Researcher: A phenylalanine sits in a loop at one end of an otherwise mostly helical site on our target, an Acinetobacter DNA binding HTH domain-containing protein.

The target sequence is: MNMPTDIQAAVDVLYNELDQLKNKMISDHCFTNDEAEQLEFLVAKAIKYGELVAKRDATGTNIILRESNIDEALDLSPSAVQEVLNHVQDVVISKALVLTRGNATKAAELIGWNRGTFAKRKNRLR

The starting three-helix minibinder is: MSKKEEYEKMFDELIKELKKIRKSNPGNLAGIKFVKKSLREMIGKSGKDAKEMLKILYEKLDELIEEEEQ

Predicted complex (target, then binder):
């Protein structure tokens, strides 16, 4: 799979562009200092969030949920926390379906979920 | 060049780099969606001039996400 190096180069350029944008926002007085910092902070947090998702995907068939992954998500937003929870659920659903040869009723039973809840979650995340 | 055009140009450069990050790691679409969602909240709290500029960025992020989901 192509490398974190390509991502890091783009991230480095992005951070430089964010700094230039922040300086212009403050200099022009179109934004408050707080607004300029919030935008820079927001994009920086989005990069960290994308790194979390990339780490999740790079582990392949294994789930490794570390405290640092949770700490990073909590530092970002409620949406980031939900994405961590969703990823665990998606892997569990996928594995249950493999084990039951695609039988959703048996898969739901295997993981202890209501069949309706299982169907909703399975449908929303492909 | 107007201030609006200057910001629009800088936003285009940010979108360009976000596209590269997304192409290097398909999972980064979630990060881009996070930016859009958080920007919506920021726009709601911002003054009139800032709102106008941030809405331009919001639209560009929305276009990027739509391209990826087709």
């Amino acid at each position: 799979m192509n490398m974190p190096t390509d991502i890091q180069a783009a991230v480095d350029v992005l951070y430089n562009e964010l700094d230039q944008l922040k300086n212009k926002m403050i200099s022009d007085h179109c934004f408050t200092n707080d607004e300029a910092e919030q935008l820079e902070f927001l994009v920086a947090k989005a990069i960290k969030y994308g790194e979390l998702v990339a780490k999740r995907d790079a582990t392949g068939t294994n789930i490794i949920l570390r405290e640092s992954n949770i700490d990073e998500a909590l530092d970002l937003s409620p949406s980031a926390v939900q994405e961590v929870l969703n990823h665990v659920q998606d892997v569990v659903i996928s594995k249950a379906l493999v084990l039951t040869r695609g039988n959703a009723t048996k898969a739901a039973e295997l993981i202890g979920w209501n069949r309706g809840t299982f169907a909703k979650r399975k449908n929303r995340l492909r | 060049m107007s201030k609006k055009e200057e910001y629009e140009k800088m936003f285009d450069e940010l979108i360009k780099e976000l596209k590269k990050i997304r192409k290097s790691n398909p999972g980064n679409l979630a990060g881009i969606k996070f930016v859009k969602k958080s920007l919506r909240e920021m726009i709601g709290k911002s003054g009139k001039d800032a709102k106008e500029m941030l809405k331009i960025l919001y639209e560009k992020l929305d276009e990027l996400i739509e391209e990826e989901e087709q």

Modeller: That is target F31, which meets binder Y7, A50, M53 and L54. All structures and outcomes here are predictions rather than measurements, so real binding may differ. Each mutant is compared with the parent, the best design so far, and residues are the binder's unless I call them the target's.

Researcher: What does L39->A/M42->L do in helix 2?

Modeller: Computed binding goes down. In the parent, M42 rests against target E35, Q38 and L39, while binder L39 only grazes the target. The mutant cannot be placed reliably, so its contacts offer no explanation.

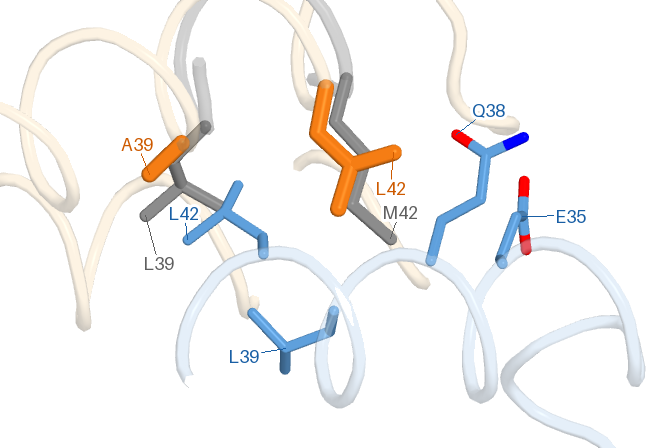
L39->A/M42->L near target E35, Q38, L39 and L42, with old side chains gray, new ones orange and target residues blue. Only one of the repeated predictions is pictured each time, with dashes for its possible hydrogen bonds; some don't hold up in repeat predictions, and the text doesn't count them.

Researcher: And E13->K/E17->Q/D49->E?

Modeller: Predicted affinity rises, making this the parent. Both helix 1 glutamates lay near target E17, so replacing them plausibly relieves repulsion, and Q17 still lies against target V13 and L14. In helix 3, the longer E49 reaches target C30 more fully. No substitution can take sole credit.

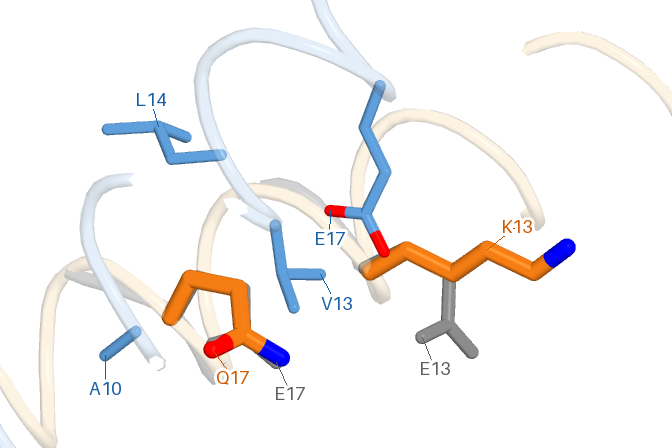
E13->K/E17->Q with target A10, V13, L14 and E17.

Researcher: What about N28->L, at the start of helix 2?

Modeller: It ranks higher and is kept. Asparagine skimmed target G50 and E51, whereas leucine settles on target I47 as the binder shifts. That hydrophobic pairing probably helps, although I21 loses its own contact with target I47.

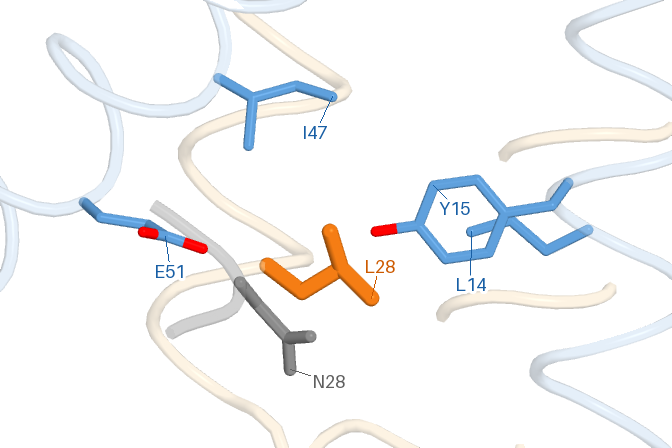
N28->L with target L14, Y15, I47 and E51, the old binder overlaid on the new pose.

Researcher: How does F34->D fare in the same helix?

Modeller: It is predicted to be tolerated, and the parent stays. The pose shifts, and ring packing against target Y49 gives way to hydrogen bonds with target S77 and S79, perhaps an even trade.

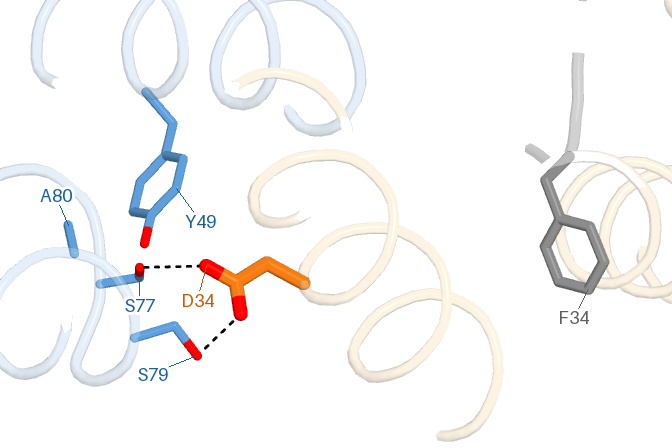
F34->D with target Y49, S77, S79 and A80, the old binder overlaid on the new pose.

Researcher: And N25->M, in the loop after helix 1?

Modeller: Computed binding goes up, so M25 carries forward. Asparagine hardly reached target I7 and V11. In a shifted pose, methionine lies across target G50 and E51, and its flexible chain may cover surface that glycine leaves open.

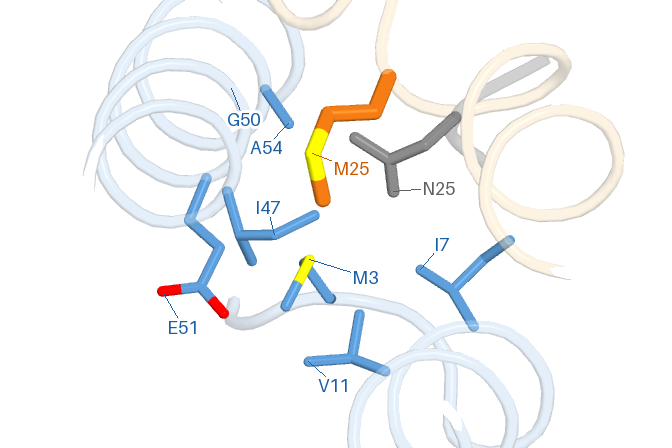
N25->M with target M3, I7, V11, I47, G50, E51 and A54, the old binder overlaid on the new pose.

Researcher: What comes of M10->A/L14->I/F34->N?

Modeller: Predicted affinity holds about level, leaving the parent in place. In helix 1, A10 gives up methionine's packing against target Q20, L21 and K24, while I14 adds target L21, possibly compensating. Position 34 loses target L42.

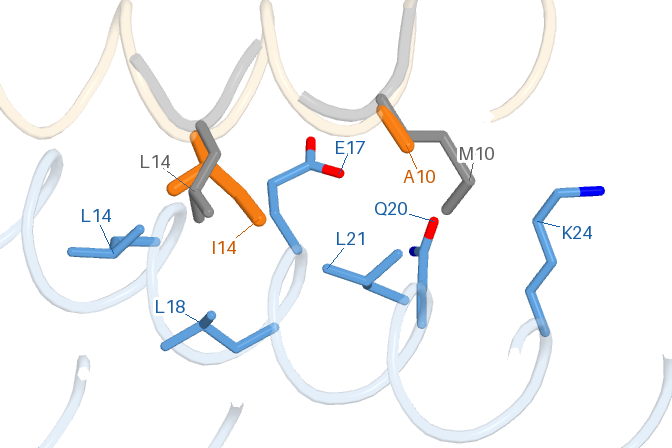
M10->A/L14->I with target L14, E17, L18, Q20, L21 and K24.

Researcher: What about L57->F in helix 3?

Modeller: Predicted affinity falls sharply. Leucine sat against target L39, but phenylalanine meets target L42 and the binder moves. Y7 loses target F31, and M25 loses target G50 and E51. Those losses seem to outweigh a new salt bridge from K51 to target E35.

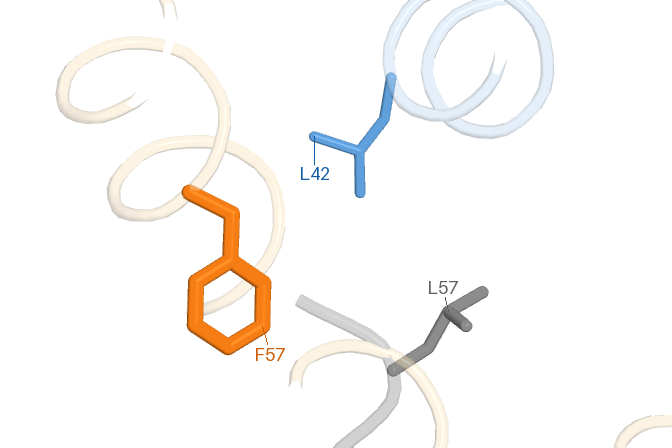
L57->F with target L42, the old binder overlaid on the new pose.

Researcher: And S24->G/S46->A?

Modeller: The pair is predicted to be advantageous and joins the parent. Position 24, ending helix 1, eases off target I7, and loop position 46 loses its hydrogen bond to target E35. Elsewhere K13 gains target E17 and F34 gains target K45. The local contacts do not explain the improvement, which may be indirect.

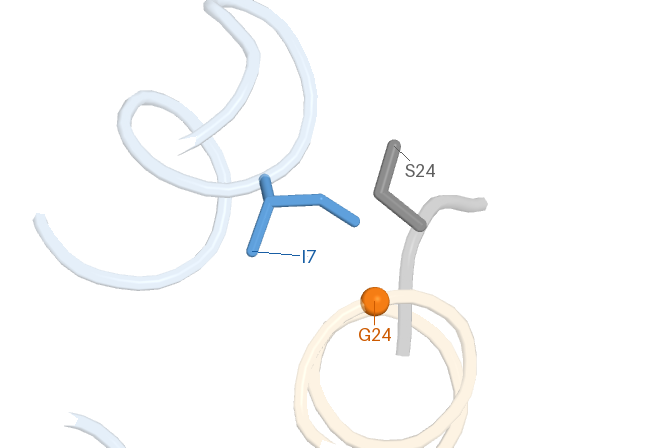
S24->G beside target I7.

Researcher: What does A50->V do in helix 3?

Modeller: That mutant is less likely to bind, by the model. Valine keeps target F31 and adds target C30, but Y7 loses that cysteine. The branched side chain may crowd a spot where alanine fits.

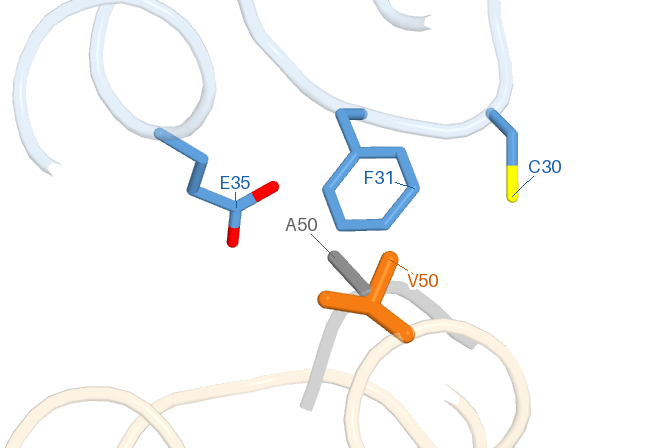
A50->V with target C30, F31 and E35.

Researcher: How about L14->I/F34->D/S38->G?

Modeller: It ranks about the same and is not adopted. I14 exchanges target E17 for target L21. D34 abandons the ring's contacts with target L42, K45, L76 and S77, and G38 only brushes target L42, suggesting that this part of helix 2 contributes little.

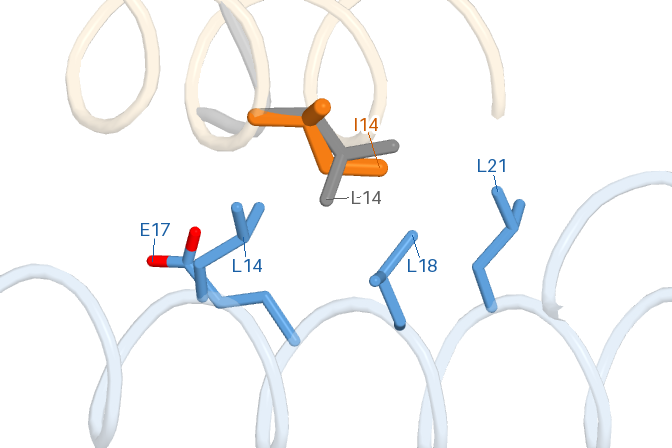
L14->I with target L14, E17, L18 and L21.

Researcher: And E6->Q, early in helix 1?

Modeller: Computed binding is essentially unchanged, so E6 stays. Its salt bridge to target K24 becomes a hydrogen bond, while the like-charge pairing with target D28 disappears. The effects may cancel.

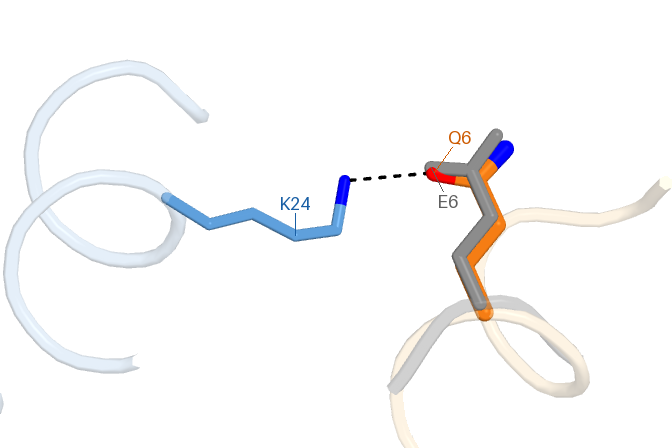
E6->Q beside target K24.

Researcher: What about E66->K in helix 3?

Modeller: The charge reversal is predicted to be tolerated, but is not kept. Neither side chain makes lasting contact with the target, which probably accounts for that.

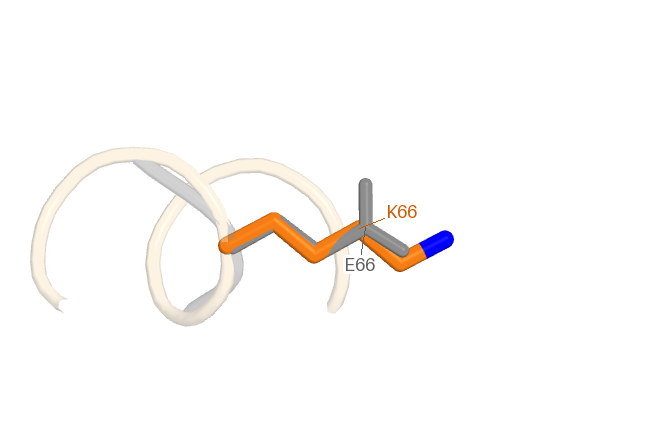
E66->K, with no target residue near enough to draw.

Researcher: What happens with M53->L/L57->F?

Modeller: Predicted affinity hardly moves, and the parent stands. L53 keeps target F31, and F57 now retains target L39 while adding target V43. A ring can therefore fit here, though whether M53->L or the parent's intervening changes allow it is unresolved.

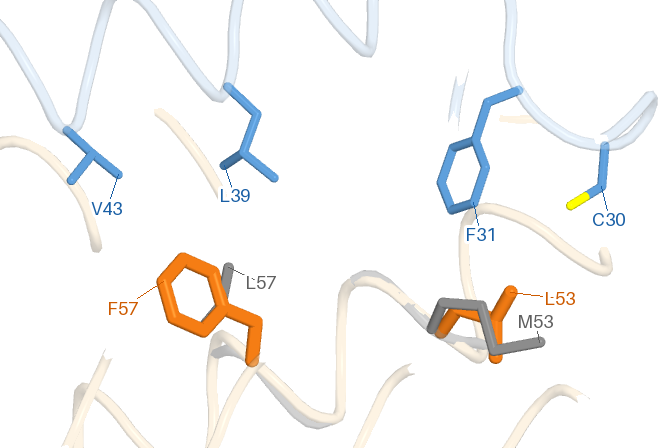
M53->L/L57->F with target C30, F31, L39 and V43.

Researcher: And E6->Y/G24->F?

Modeller: Together they are predicted to be damaging. Y6 still touches target K24 but forfeits the salt bridge. F24 reaches target I7, yet M10 loses target Q20, and L14 loses target E17 and L18. Bulk at either end may unseat the middle of helix 1.

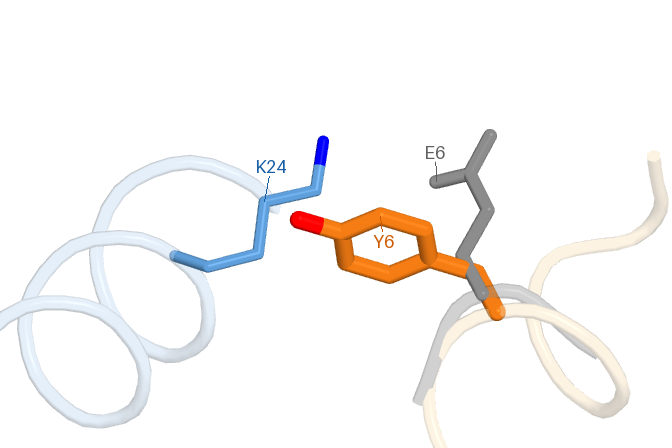
E6->Y beside target K24.

Researcher: How does A30->E/M53->L compare?

Modeller: It ranks alongside the parent, which is retained. In helix 2, E30 leaves target A80 and grazes target Y49, while L53 stays on target F31. F34 loses target L42, L76 and S77, again at little apparent cost.

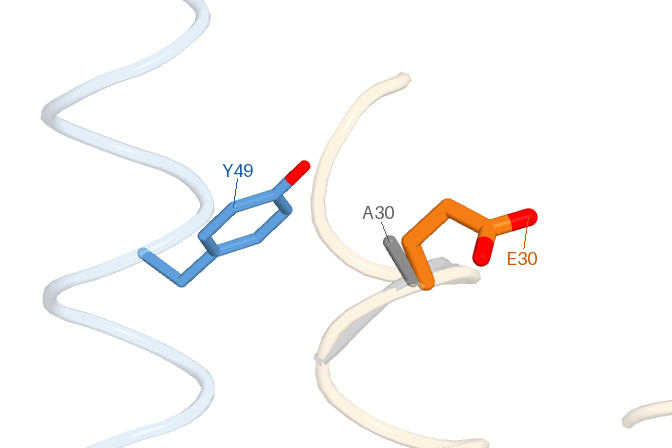
A30->E with target Y49, the old binder overlaid on the new pose.

Researcher: And L57->Y?

Modeller: Computed binding goes down. Tyrosine meets target L39 just as leucine does, and A30 loses target A80. These contacts leave the drop largely unexplained, though a hydroxyl in hydrophobic surroundings could be costly.

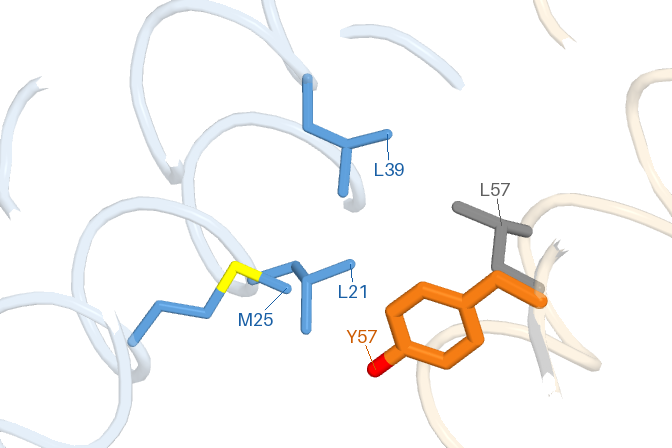
L57->Y with target L21, M25 and L39.

Researcher: Which design comes out best overall?

Modeller: The one carrying E13->K/E17->Q/S24->G/N25->M/N28->L/S46->A/D49->E. It ranks far higher than the start, and its interface is confidently predicted.

Its sequence is: MSKKEEYEKMFDKLIKQLKKIRKGMPGLLAGIKFVKKSLREMIGKAGKEAKEMLKILYEKLDELIEEEEQ

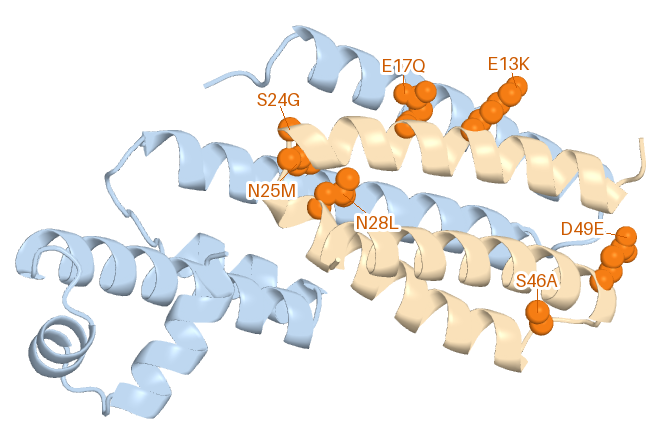
The final complex, with the target pale blue, the binder pale orange and side chains that differ from the start as orange spheres.

Researcher: So what does this target want from a binder?

Modeller: The predictions favor a long hydrophobic face. At one end, Y7, A50, M53 and L54 surround target F31, with Y7 also hydrogen bonding to target D28 and the backbone of target K24. Along helix 1, M10, F11, L14 and I21 cover the stretch from target L21 to target A10. For Y7, F11, I21 and L54, the evidence is contacts alone. At the other end, the clearest single gains come from replacing asparagines with nonpolar side chains: M25 over target G50 and E51, and L28 against target I47.

They also favor non-acidic residues at 13 and 17, near target E17, along with glutamate at 49 and small residues at 24 and 46, though each appears only in combination. Position 34 accepts polar side chains, 6 takes glutamate or glutamine, and 53 methionine or leucine.

The model disfavors valine at 50 and the pairs L39->A/M42->L and E6->Y/G24->F. At 57, leucine against target L39 is the safest choice, since aromatic rings there range from tolerated to severely damaging for predicted binding.